The target is a lipocalin from the tick genus Rhipicephalus, with this sequence: MAGMFRITVLALIFTAARKFCNAAEVEAQETSKPNVFKEFWTNYTKVWTIWTTDDYYDCQWEAPANVSESGLQIATHFLYYNISYTWHRYWIFDKNNTLTSVEEPIGVYKRHLVYQNTSCAVLKVELWWFVNASGNNEEEPNDKDERTTTKPDEDGFESRCVASDREGKCLCNSRPHYKVLANDSATEDDLTDCIYAYNETRGRLFKSVKVYKPECKNTQRKYQLVRSH

The starting design is a nanobody, numbered sequentially along its chain rather than by an antibody scheme: QVQLVESGGGLVQAGGSLRLSCAASGSGYRIIFMGWYRQAPGKQRELVAVIDLEGDPVYADSVEGRSTISSDNAKNTVYLQLSSLKPEDTAVYYCNAVAIHRRHHMGLFAYWGQGTQVTVSS

The nanobody lies across the target's strands and neighboring loops. CDR1 and CDR2 cover the target's Tyr85, Trp87 and Leu225 and form salt bridges with its Arg227. CDR3 reaches the target's Asp54, Tyr57, Phe78 and Trp129, while the framework meets its Tyr81, Ile83 and Tyr223. All structures and binding outcomes here are computed, not measured. Mutations are always in the nanobody, and the parent is the best design so far.

We begin with I32A and E54S. Ile32 in CDR1 rests against the target's Trp87 and Arg227, and Glu54 in CDR2 forms a salt bridge with that arginine. The mutant's predicted affinity decreases. Neither small replacement keeps a steady contact, so lost packing, lost charge pairing or both could be responsible. The parent stays.

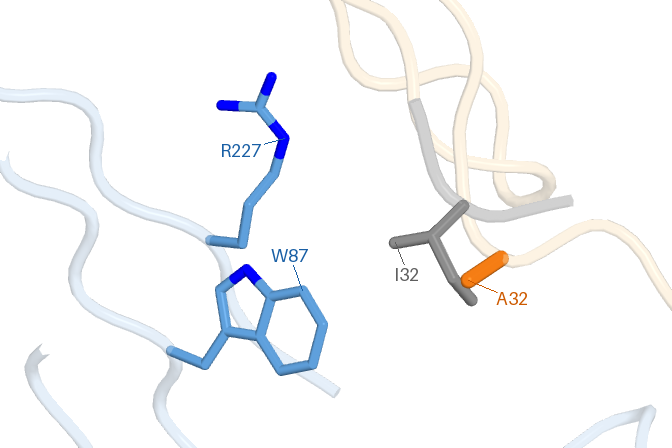
I32A beside Trp87 and Arg227, with the old side chain gray, the new one orange and target residues blue. Only one of the repeated predictions is pictured each time, with dashes for its possible hydrogen bonds; the text counts only contacts that most of the models share.

R103G and H105S both lie in CDR3, where Arg103 leans on the target's Trp129 and His105 hydrogen-bonds to its Asp54. Together they make predicted binding stronger. Gly103 only grazes the surface, while Ser105 bonds to Asp54 through both backbone and side chain and meets the target's Val125 and Glu126. Less bulk may let the loop settle closer, though neither mutation can be credited alone. This mutant becomes the parent.

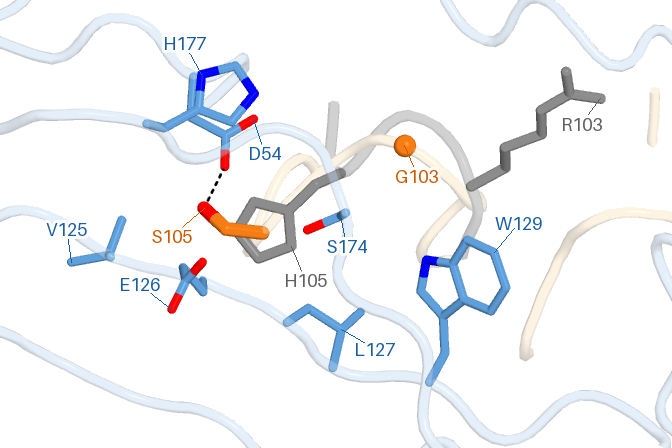
H105S and R103G near the target's Asp54, Val125, Glu126 and Trp129.

Next come R30L and N96E. Arg30 in CDR1 touches the target's Ile106, and Asn96 in CDR3 hydrogen-bonds to its Tyr80. With these mutations, the target is predicted to find the nanobody an essentially unchanged partner. Leu30 and Glu96 reproduce the old contacts, which probably explains the tie. We keep the parent.

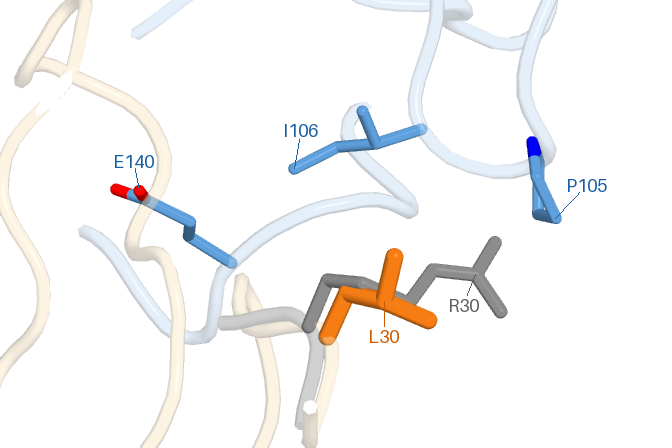
R30L with the target's Pro105, Ile106 and Glu140.

G26E and G28R add charges to CDR1, where Gly26 brushes the target's Lys144 and Gly28 has no steady partner. Predicted affinity is roughly maintained. Glu26 finds no lasting contact, Arg28 reaches the target's Glu139, and the pose shifts. Contacts gained and lost elsewhere may cancel out. Neither mutation is kept.

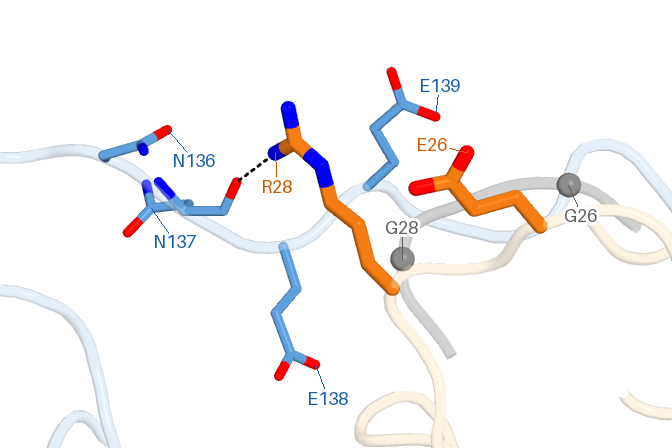
G28R and G26E near the target's Asn136 through Glu139, with the old binder laid onto the new pose.

V98L lengthens a CDR3 side chain that sits against the target's Tyr80. It makes modelled binding stronger. Leu98 keeps Tyr80 and also reaches the target's Tyr57 and Tyr85. This mutation comes alone, so the gain is its own: the longer hydrocarbon likely fills the space among the aromatic rings better. It joins the parent.

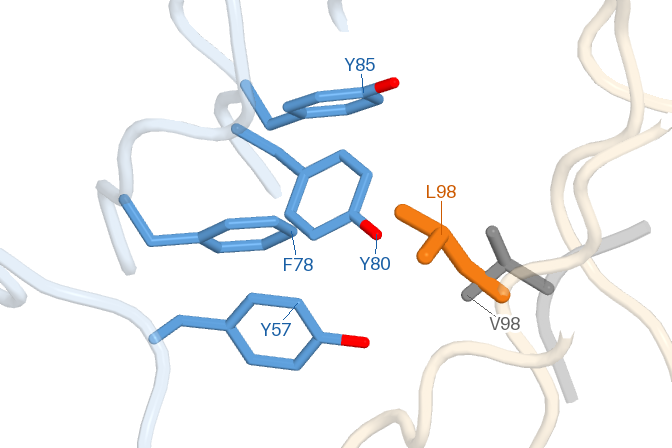
V98L among the target's Tyr57, Phe78, Tyr80 and Tyr85.

R30L returns, now with S105G. In this parent, Arg30 lies against the target's Pro105 and Ile106, and Ser105 only skims its Asp54 and Leu127. The target is expected to bind this mutant about as tightly as before. Leu30 retains Ile106, and Gly105 makes only glancing contacts. Apparently neither the arginine's charge nor the serine's hydroxyl is essential. The parent stands.

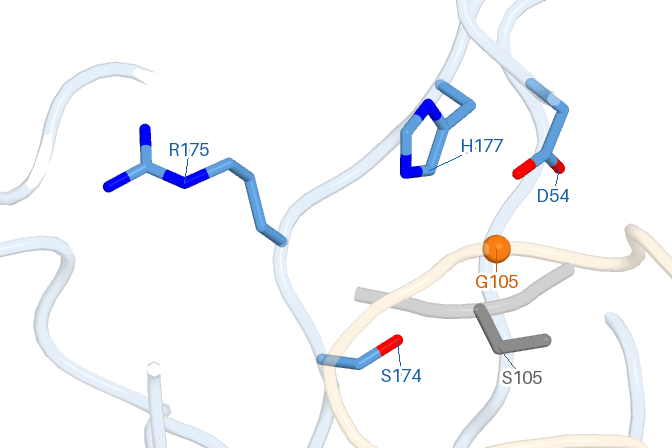
S105G near the target's Asp54, Ser174, Arg175 and His177.

Now consider F33Y with D52N. Phe33 in CDR1 contacts the target's Tyr85, Leu225 and Arg227, and Asp52 in CDR2 pairs with Arg227. Computed affinity falls. Tyr33 gains a hydrogen bond to the target's Trp87, but neutral Asn52 cannot form a salt bridge, and the nanobody's Glu54 loses its bridge too. Lost charge pairing is a plausible cause, although the tyrosine may share the blame. Both mutations are dropped.

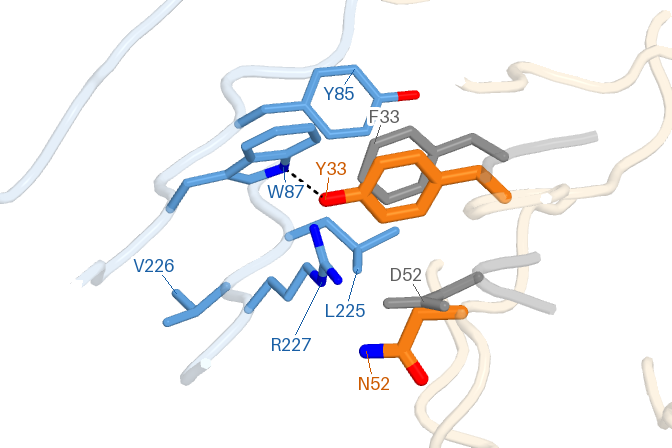
F33Y and D52N with the target's Tyr85, Trp87, Leu225 and Arg227.

Y59R and G107R each introduce an arginine. Tyr59 in CDR2 hardly reaches the target's Tyr223, and the backbone of Gly107 in CDR3 bonds to its Asp55. The pair makes predicted binding weaker. Arg59 remains peripheral, while Arg107 lies against the target's Asp54 and Asp55 without forming a salt bridge. The nanobody's Met106 and Trp112 lose contacts, suggesting that the added bulk disturbs the loop. The parent is retained.

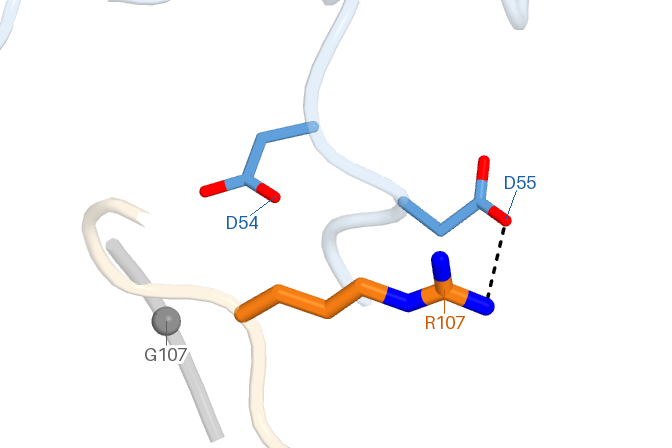
G107R beside the target's Asp54 and Asp55.

G28Q and G103T replace two glycines. Gly28 grazes the target's Trp129, and Gly103 makes a backbone hydrogen bond to its Ser174. The target is predicted to find this an equivalent partner. Gln28 brushes the target's Ile106, and Thr103 has no steady contact, so the bond to Ser174 seems dispensable. Neither mutation goes forward.

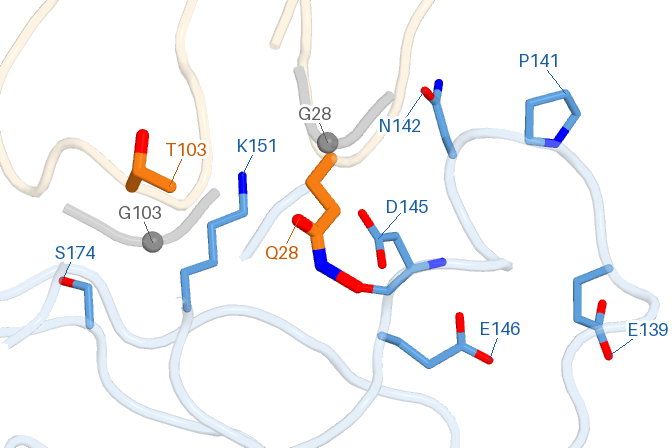
G28Q and G103T with target residues including Glu139, Glu146 and Ser174.

F33V and V50W shrink one side chain and enlarge another. Phe33 touches the target's Tyr85, Leu225 and Arg227, while Val50 in CDR2 sits against its Ile83 and Leu225. Predicted affinity drops sharply. Val33 scarcely reaches Arg227, Trp50 keeps only Leu225, and the pose shifts. Moving bulk between these positions probably spoils the fit, so we stay with the parent.

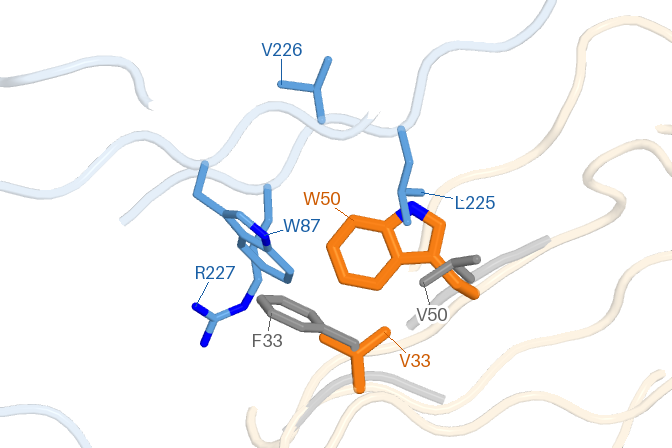
V50W and F33V near the target's Trp87, Leu225 and Arg227, with the old binder laid onto the new pose.

V50T and I100V are subtler in shape. Val50 contacts the target's Ile83 and Leu225, and Ile100 in CDR3 rests on its Trp87. These mutations make modelled binding far weaker. Thr50 has no steady contact, Val100 meets the target's Ile106 instead, and salt bridges to its Arg227 and Lys222 vanish. Together with the previous mutant, this suggests that position 50 needs a compact, nonpolar side chain, though it never changes alone. Both are discarded.

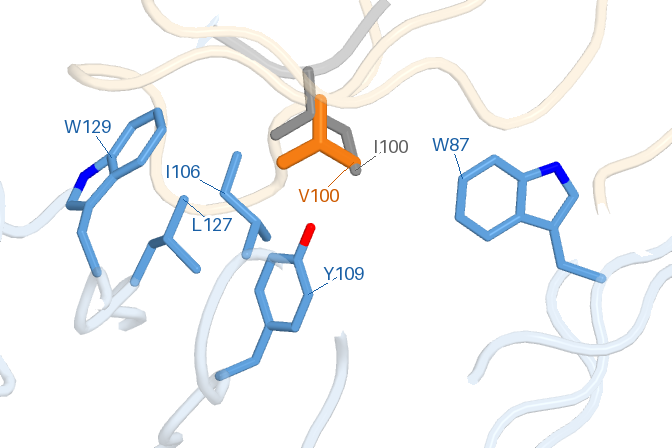
I100V among the target's Trp87, Ile106, Tyr109, Leu127 and Trp129.

E54D and M106A both shorten side chains. The nanobody's Glu54 pairs with the target's Arg227, while Met106 in CDR3 touches the target's Tyr109 and Val125 and bonds through its backbone to the target's Asp54. The target is predicted to find this mutant a tighter partner. The new aspartate keeps the salt bridge and also nestles against Arg227. Ala106 keeps the backbone bond and now rests against the target's Asp54. Either may allow a closer fit, and both enter the parent.

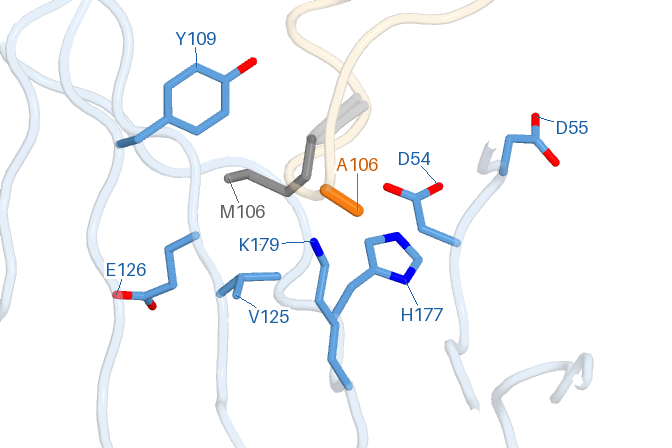
M106A with the target's Asp54, Asp55, Tyr109 and Val125.

I32D places an acid where Ile32 lies against the target's Arg227. Predicted affinity decreases. Asp32 does gain a salt bridge and a backbone hydrogen bond to Arg227, but the nanobody's Arg30, Leu47 and Asp52 lose contacts. Since the mutant carrying alanine here also fares worse, isoleucine's nonpolar bulk may matter more than another charge pair. Ile32 stays.

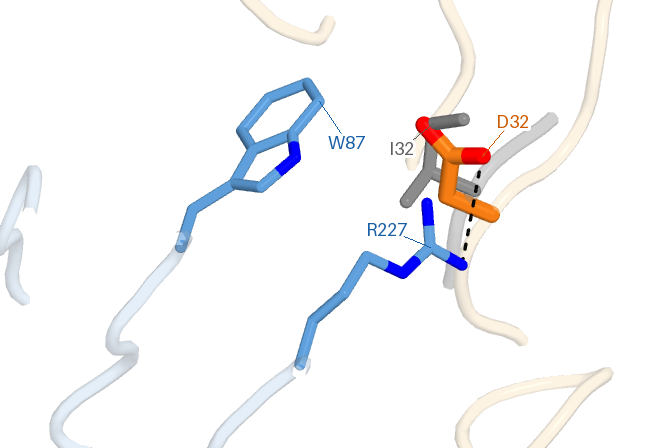
I32D beside the target's Trp87 and Arg227.

L108Q alters a CDR3 residue tucked against the target's Tyr57, Phe78 and Trp87. It makes predicted binding much weaker. Gln108 hydrogen-bonds to Tyr57 and still meets Trp87, but loses Phe78. Burying a polar amide among aromatic rings likely costs more than its hydrogen bond repays. Leu108 is kept.

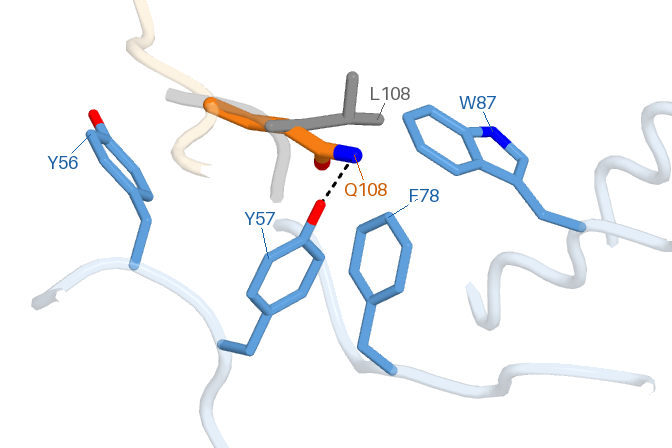
L108Q among the target's Tyr56, Tyr57, Phe78 and Trp87.

L53D changes a CDR2 leucine with no steady target contact. The target is expected to find the mutant a largely unchanged partner. Asp53 forms a salt bridge with the target's Arg227, but the nanobody's Asp52 and Asp54 lose theirs. The new acid seems to replace its neighbors rather than add to them, and the parent remains.

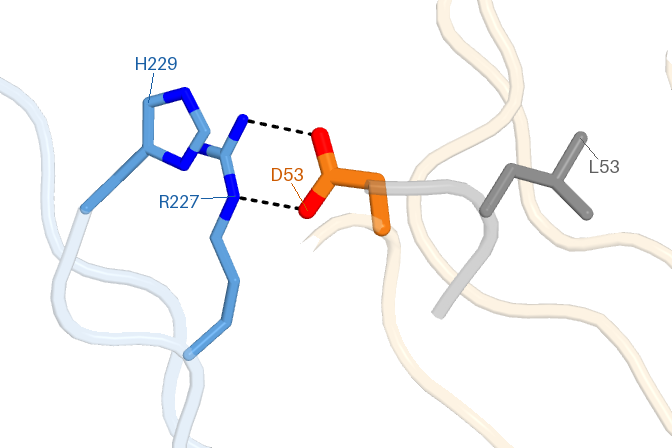
L53D near the target's Arg227 and His229.

The best design carries E54D, V98L, R103G, H105S and M106A. It is predicted to bind far better than the start, with a confidently modelled interface. Its sequence is: QVQLVESGGGLVQAGGSLRLSCAASGSGYRIIFMGWYRQAPGKQRELVAVIDLDGDPVYADSVEGRSTISSDNAKNTVYLQLSSLKPEDTAVYYCNALAIHRGHSAGLFAYWGQGTQVTVSS

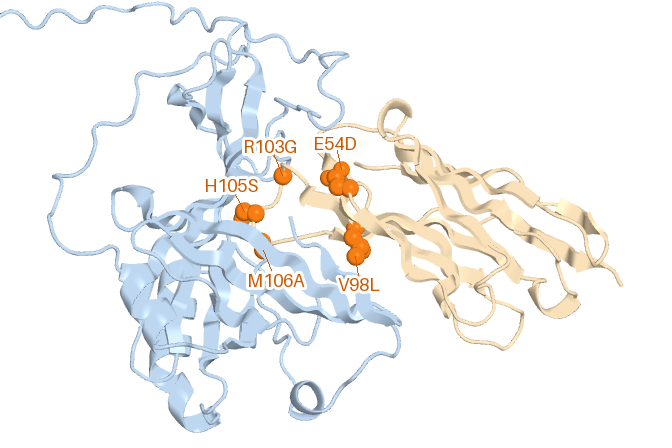
The final complex, with the target pale blue, the nanobody pale orange and side chains that differ from the start as orange spheres.

For this target, the predictions favor nonpolar side chains against the aromatic patch of Tyr57, Phe78, Tyr80, Tyr85 and Trp87. The clearest evidence is for leucine at nanobody positions 98 and 108 and, beside the target's Arg227, isoleucine at 32. Paired mutations also support keeping Phe33, Val50 and Ile100, along with acids at 52 and 54 to meet Arg227. Small residues appear to suit positions 103 and 105 through 107, where CDR3 runs past the target's Asp54 and bonds to it through the backbone. Positions 26, 28 and 30 look tolerant. The predictions argue against polar replacements for the interface's hydrophobic residues and against bulk at 50 or 107, and they offer no reward for crowding more acids around Arg227.